Mutating a nanobody against a type I restriction enzyme S subunit

The target is the S subunit of a type I restriction enzyme from Mycoplasmatota, or possibly one domain of it.

Target sequence: MKKVKLKDVLTEIIDFSSKAKYSGRSNITSERYIPTLSALSVHNNFIDYSKCYYVTLNEYKEMTSNRIPKIGDILLTKEAPVGRVAMLDKDNIAIGRRLWLLTGKENILDNNYLLYFLQWNKTQKLLKSISGGSTVKSVNINSFKNIEVNIHSYEEQIKIGHILSLIDKKINLNNKINDNLVY

Starting nanobody, numbered sequentially along its chain: QVQLVETGGGLVQAGGSLRLSCAASGSTLSKYVMGWFRQAPGKEREFVATIIWSTGFTYYADSVKGRFTISRDNGKNMVYLQMHSLKPEDTAIYYCAAGHRYFLFRLERYQYWGQGTQVTVSS

Predicted complex (target, then binder):
Amino acid sequence: MKKVKLKDVLTEIIDFSSKAKYSGRSNITSERYIPTLSALSVHNNFIDYSKCYYVTLNEYKEMTSNRIPKIGDILLTKEAPVGRVAMLDKDNIAIGRRLWLLTGKENILDNNYLLYFLQWNKTQKLLKSISGGSTVKSVNINSFKNIEVNIHSYEEQIKIGHILSLIDKKINLNNKINDNLVY
Amino acid sequence: QVQLVETGGGLVQAGGSLRLSCAASGSTLSKYVMGWFRQAPGKEREFVATIIWSTGFTYYADSVKGRFTISRDNGKNMVYLQMHSLKPEDTAIYYCAAGHRYFLFRLERYQYWGQGTQVTVSS
């Protein structure tokens, strides 16, 4: 197990804010039909597509001209609130304001391992401690890049991420059963 | 892009054994989970077993746990389903599938499917 900085094991940390257009519009139309995620869309371990806004195909192409979000990419709310993290589970999705898109370097940092690392209480406390601003706290990008992560071999990371995902699946199933018993 | 071809299906008596094979070609499999699914007549396709290619980690449906074993051969790009103690309710078309290892349990995330192979268990 090796302690490294996130900047050394992430391929990308992308903020789409400079290209994010039409934020706050939520209605789908025949021309605006491509979902665009905001911080409201991102919850721990899931994306709520009912909280997205919509853009046109041309707007999508402009917003994603430098990087197309893909299945497996990690989304982190850098503000409002800080620290929600989920994995992108659909193609053809644009990314709006207040989010970072993260991806681990191939064969070095597994994105499932990254997802659970960012969800750990110690990491969450650290994210909040490196956040600043008077009105809306935002994660400082340079401090984020210097966060240390203990990484196993790539194969071990995949196993750890898989075990944790099985635990999450079991918890979600139990919650559905309990909800059904109330009805 | 991955191409999958199943073999090894057939007719077997209850209590018997069969081994299904799935030949994979086209792409490096290290990013994938490989799975076996089955579909009985008039029923929805259901999960049987999965294996994460890179680690060998496996998961089984409760209905087959202890009777079926999924395995792979890295050198041959093969996935196997060894079936023991077969029951008439195991009768189905068995499909080999490949999907992204992040979404092990989501049938709709399996992008590549074989043609299927028939397994028939007579009483």

All structures and outcomes here are computed predictions that no experiment has tested.

Round 1. Problem: Is predicted binding diminished in the Y102S variant? Solution: Yes, greatly. The binder's Tyr102, in the CDR3 loop, rests against the target's Gly72, Met87, Asn111 and Asn112, and hydrogen-bonds to Asp110 and the backbone of Asn111. Serine keeps a hydroxyl but probably cannot fill that space or reach those partners. The variant finds no reliable placement on the target, and the starting design stays.

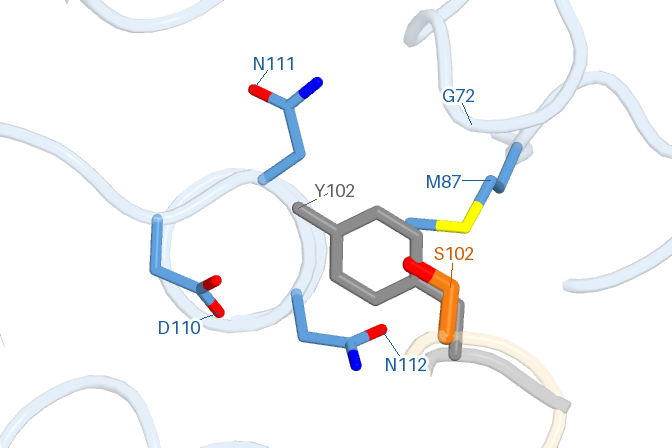
Y102S near the target's Gly72, Met87, Asp110, Asn111 and Asn112, with the old side chain gray, the new one orange and target residues blue. In every panel, a dashed line is a polar contact in that particular model; the text counts only contacts that most of the models share.

Round 2. Problem: Is the Y102N variant a stronger predicted binder than the best design so far? Solution: No, far weaker. Asparagine can donate and accept hydrogen bonds, but it is shorter than tyrosine and has no ring to lay against the target's Gly72 and Met87. Again the binding position is uncertain, which suggests that polarity alone is not enough here. Tyr102 remains.

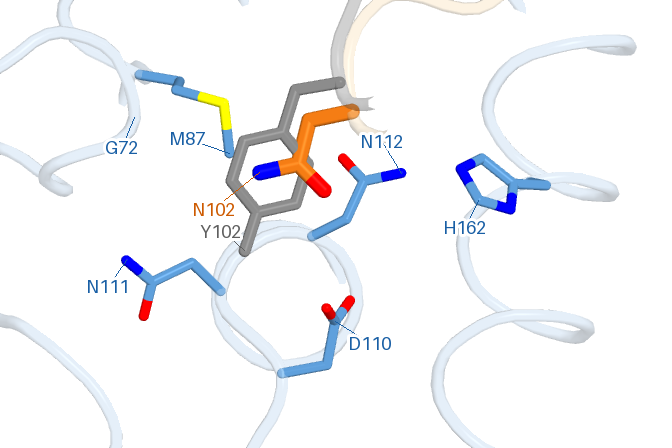
Y102N with the target's Gly72, Met87, Asp110, Asn111, Asn112 and His162.

Round 3. Problem: Good or bad for predicted binding: F57Y? Solution: Neither. The binder's Phe57, in CDR2, lies against His162, Ile163 and Leu166 along a helical stretch of the target. Tyrosine adds a hydroxyl and leans on the target's Lys159 instead. Either ring seems able to find a resting place here, and with nothing gained, Phe57 is kept.

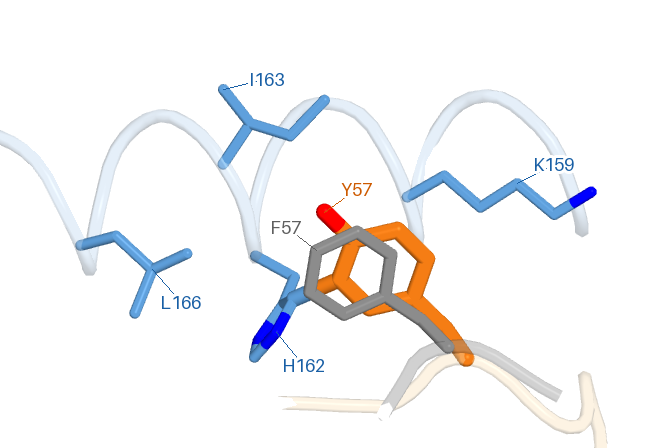
F57Y beside the target's Lys159, His162, Ile163 and Leu166.

Round 4. Problem: Suppose someone swaps in Y59Q. Is that an expected upgrade for binding? Solution: No, more of a wash. The binder's Tyr59, in CDR2, sits against the target's Leu166, whereas the slimmer, polar glutamine only grazes Leu166 and His162. The ring's contact apparently contributes little. The mutation is not carried forward.

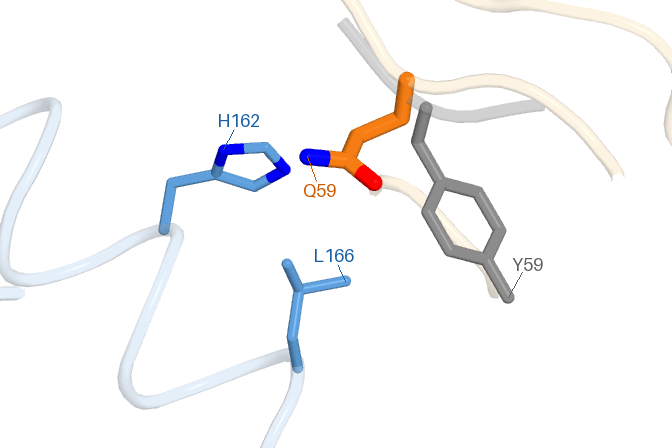
Y59Q near the target's His162 and Leu166.

Round 5. Problem: Can the R109S variant out-bind the best design so far in the model? Solution: No, it ties. The binder's Arg109, in CDR3, lies against the target's Asp89, forming a salt bridge with it and a hydrogen bond to its backbone. Serine makes no lasting contact. The loss may be cheap because the binder's Arg106 also pairs with Asp89 in the starting design. Arg109 stays for now.

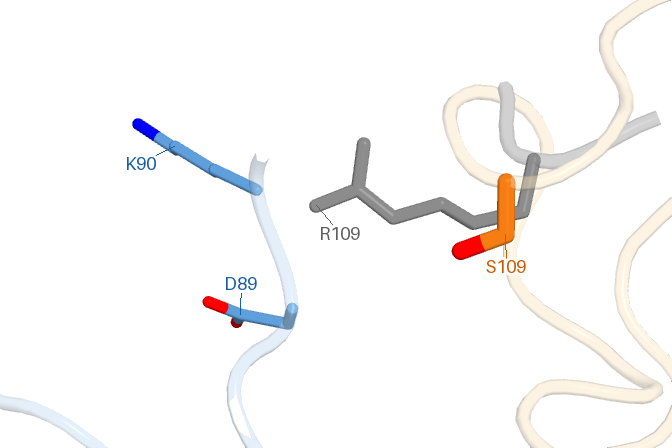
R109S near the target's Asp89 and Lys90.

Round 6. Problem: How is predicted binding affected by Y59D/R101P? Solution: Negatively. The binder's Arg101, in CDR3, forms a salt bridge with the target's Asp110, hydrogen-bonds to Tyr154 and lies along Ile158. Proline offers neither charge nor reach and constrains the backbone, while aspartate at 59 puts a charge where a ring met the target's Leu166. No dependable bound structure emerges. Either mutation could be responsible, and both are dropped.

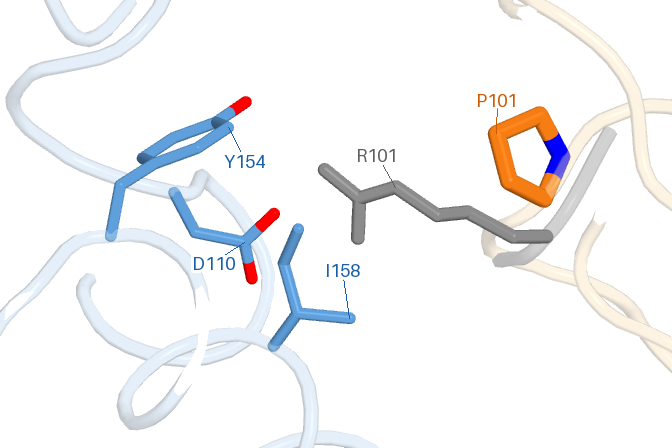
R101P with the target's Asp110, Tyr154 and Ile158.

Round 7. Problem: Is modelled binding diminished in the Y102H variant? Solution: Yes, diminished, though the drop is less severe than with serine or asparagine. Histidine supplies an aromatic ring, but a smaller one without tyrosine's hydroxyl, and the model cannot settle on how the variant docks. The site between the target's Met87 and Asp110 seems to need both bulk and hydrogen-bonding reach. Tyr102 stays.

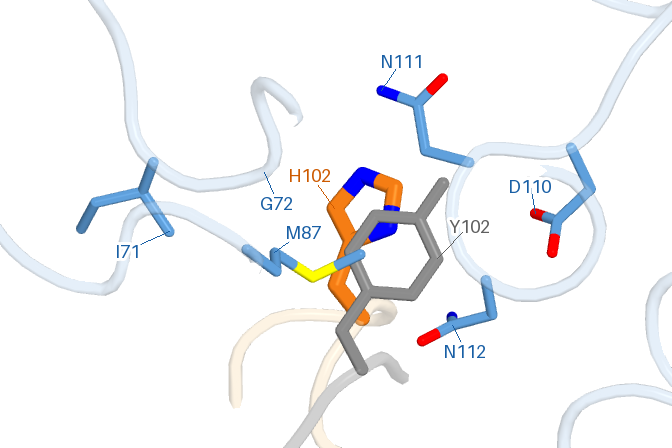
Y102H among the target's Ile71, Gly72, Met87, Asp110, Asn111 and Asn112.

Round 8. Problem: Is the T55N/R101Y variant a stronger predicted binder than the best design so far? Solution: No, much weaker. The binder's Thr55, in CDR2, touches the target's Ile158 and Lys159, and asparagine lacks its nonpolar methyl group. Tyrosine at 101 replaces a flexible, charged chain with a stiff ring that cannot form a salt bridge to the target's Asp110. The resulting complex is too uncertain to show which change matters, and neither is kept.

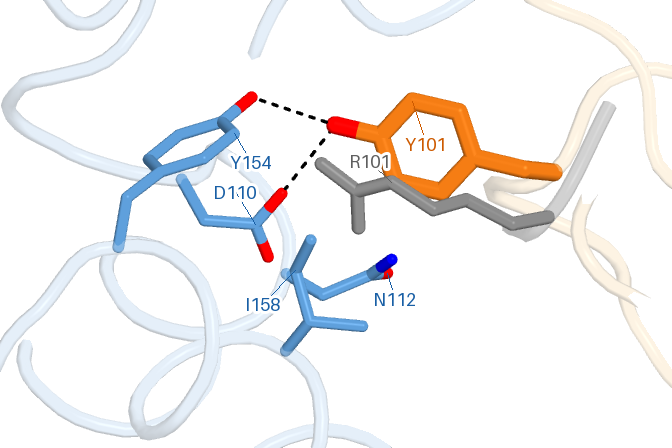
R101Y near the target's Asp110, Asn112, Tyr154 and Ile158.

Round 9. Problem: Good or bad for predicted binding: E108D? Solution: Good. The mutation shortens an acidic side chain in the binder's CDR3 by one carbon. Neither glutamate nor aspartate holds a steady contact with the target, so contacts do not explain the gain, although an effect on loop shape is conceivable. The E108D variant becomes the best design so far.

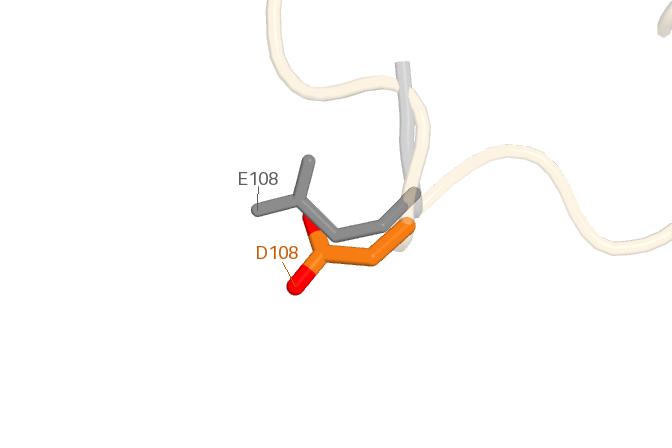
E108D, with no target residue close enough to be drawn.

Round 10. Problem: Suppose someone swaps in F103W. Is that an expected upgrade for binding? Solution: No, a downgrade. The binder's Phe103, in CDR3, nestles against the target's Ile71, Met87 and Asp89. Tryptophan keeps these contacts and also reaches Leu88, but the neighboring Tyr102 loses its hydrogen bonds to the target's Asp110 and Asn111, along with its packing against Asn111. The larger ring probably nudges Tyr102 out of place. Phe103 is retained.

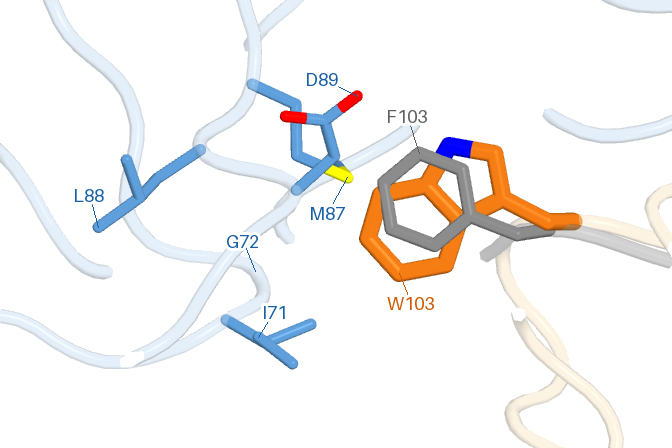
F103W with the target's Ile71, Gly72, Met87, Leu88 and Asp89.

Round 11. Problem: Can the R101M variant out-bind the best design so far in the model? Solution: No, it ties. Methionine gives up arginine's contacts with the target's Asp110, Tyr154 and Ile158, and its backbone hydrogen-bonds to His162 instead. Meanwhile the binder's Tyr102 gains contact with Asp110, and Phe57 loses His162. The charge thus looks dispensable, at least with a long, flexible replacement, so the lost salt bridge alone is unlikely to explain rounds 6 and 8. Arg101 stays.

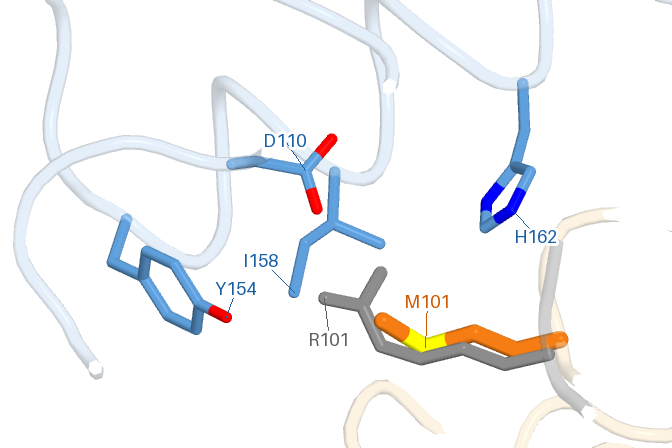
R101M near the target's Asp110, Tyr154, Ile158 and His162.

Round 12. Problem: How is predicted binding affected by R109L? Solution: Positively. In the best design so far, Arg109 touches the target's Asp89 and hydrogen-bonds to its backbone. Leucine only brushes Asp89 and Ile71. Since serine merely tied in round 5, removing the charge is probably not the whole story. A nonpolar side chain may suit the area near Ile71, but such light contact leaves the reason uncertain. R109L joins E108D in the best design so far.

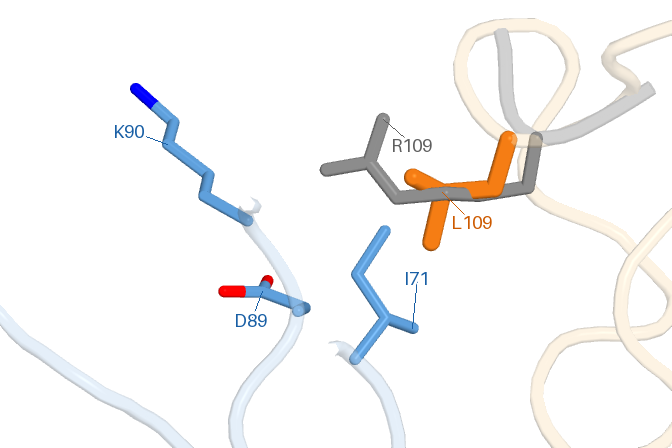
R109L near the target's Ile71, Asp89 and Lys90.

Round 13. Problem: Is computed binding diminished in the F103I variant? Solution: Yes, severely. Isoleucine keeps the target's Ile71 but loses Met87 and Asp89, and the binder shifts. Its His100 gives up packing and a backbone hydrogen bond with Ile71, and its Phe105 slides from Leu166 to Gly161. New contacts, from the binder's Phe57 to Lys159 and a salt bridge from its Lys31 to the target's Glu106, do not compensate. Taken with round 10, this suggests a site fitted to a flat ring of phenylalanine's size. Phe103 stays.

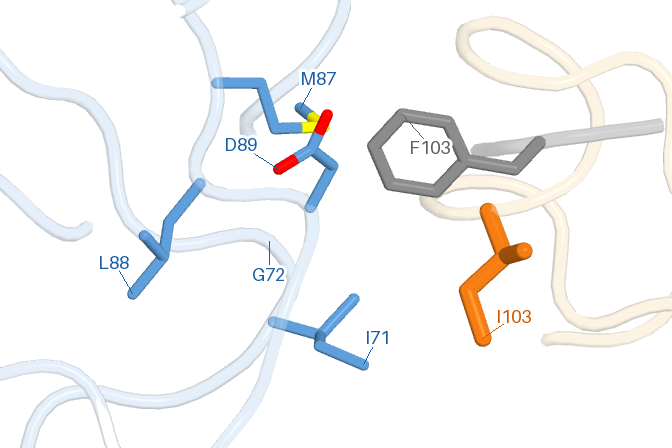
F103I with the target's Ile71, Gly72, Met87, Leu88 and Asp89.

Round 14. Problem: Is the I52P/L109E variant a stronger predicted binder than the best design so far? Solution: No, far weaker. Glutamate at 109 brings a negative charge up against the target's Asp89, and the binder's His100 loses its hydrogen bond to the Ile71 backbone. Proline at 52 still touches the target's His162, as isoleucine does, but may strain CDR2. Charge repulsion is a plausible cause, though the two mutations are not tested separately. Both are discarded.

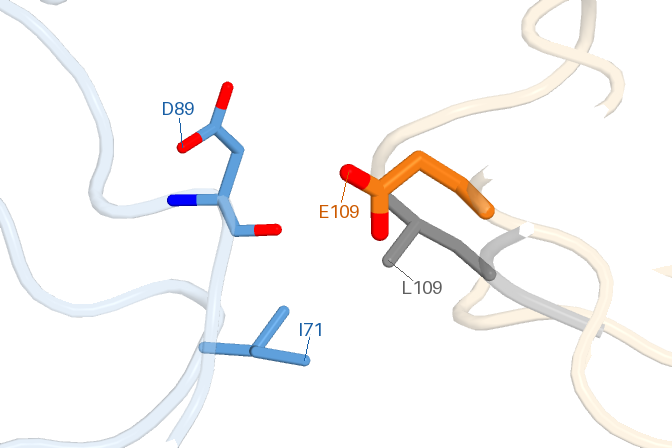
L109E beside the target's Ile71 and Asp89.

Round 15. Problem: Good or bad for predicted binding: F105W? Solution: Neither good nor bad. The binder's Phe105, in CDR3, rests on the target's Leu166 and Lys169, and tryptophan meets the same residues. Unlike position 103, this spot seems to have room for a larger ring, but the extra bulk finds no new partner. Phe105 is kept.

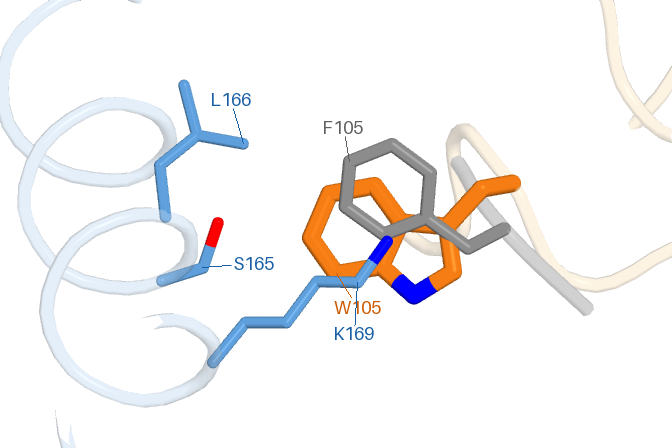
F105W near the target's Ser165, Leu166 and Lys169.

Round 16. Problem: Suppose someone swaps in S54I/T55Y. Is that an expected upgrade for binding? Solution: Yes, an upgrade. In CDR2, the binder's Ser54 only skims the target's Glu155 and Ile158, while isoleucine settles against Ile158. Tyrosine at 55 trades threonine's contact with Lys159 for Tyr154 and Glu155, keeping Ile158. The binder's Phe57 gains Ile158 and Lys159, although His100 loses its hydrogen bond to the Ile71 backbone. Larger side chains probably cover this helix better, but neither mutation can be credited alone. Both are carried forward.

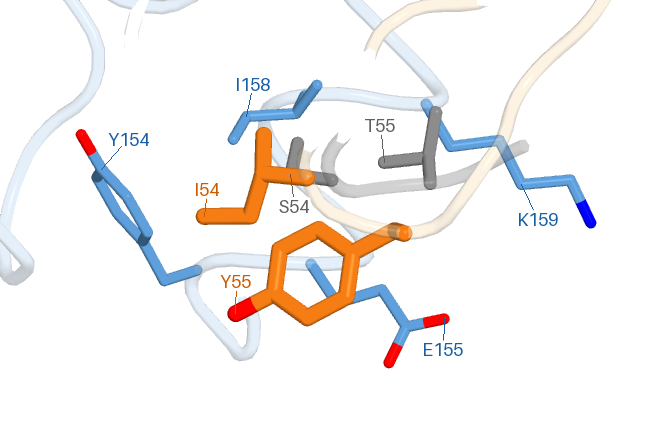
S54I/T55Y with the target's Tyr154, Glu155, Ile158 and Lys159.

The best design overall carries S54I/T55Y/E108D/R109L. It is predicted to bind far better than the starting nanobody, and its interface is modelled with confidence.

Final sequence: QVQLVETGGGLVQAGGSLRLSCAASGSTLSKYVMGWFRQAPGKEREFVATIIWIYGFTYYADSVKGRFTISRDNGKNMVYLQMHSLKPEDTAIYYCAAGHRYFLFRLDLYQYWGQGTQVTVSS

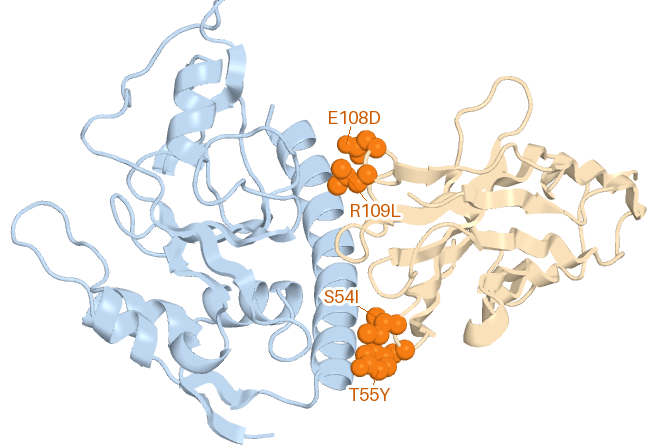
The whole final complex, with the target pale blue, the binder pale orange and the side chains that differ from the start as orange spheres.

Against this target, the predictions favor a closely fitted aromatic pair in CDR3. Binder position 102 wants tyrosine, which packs against the target's Gly72 and Met87 and hydrogen-bonds to Asp110 and Asn111. Position 103 wants phenylalanine against Ile71, Met87 and Asp89. Every replacement tried at either position lowers predicted binding.

The predictions also favor nonpolar and aromatic cover along the target's helical surface from Tyr154 to Lys169. The binder's Ile54 and Tyr55 together help around Ile158, while Ile52, Phe57, Tyr59 and Phe105 extend the contact across His162, Leu166 and Lys169. Positions 57 and 105 accept another ring, and 59 accepts glutamine, all without gain.

The binder's Arg101 and Arg106 pair with the target's Asp110 and Asp89, though methionine serves as well at 101 and position 106 is untested. Leucine at 109 and aspartate at 108 are favored despite little or no contact.

Above all, avoid shrinking Tyr102 or changing the size and shape of Phe103. Be wary of a negative charge beside the target's Asp89, proline at binder position 52 or 101, tyrosine at 101, asparagine at 55 and aspartate at 59, remembering that each of these is disfavored only as part of a pair.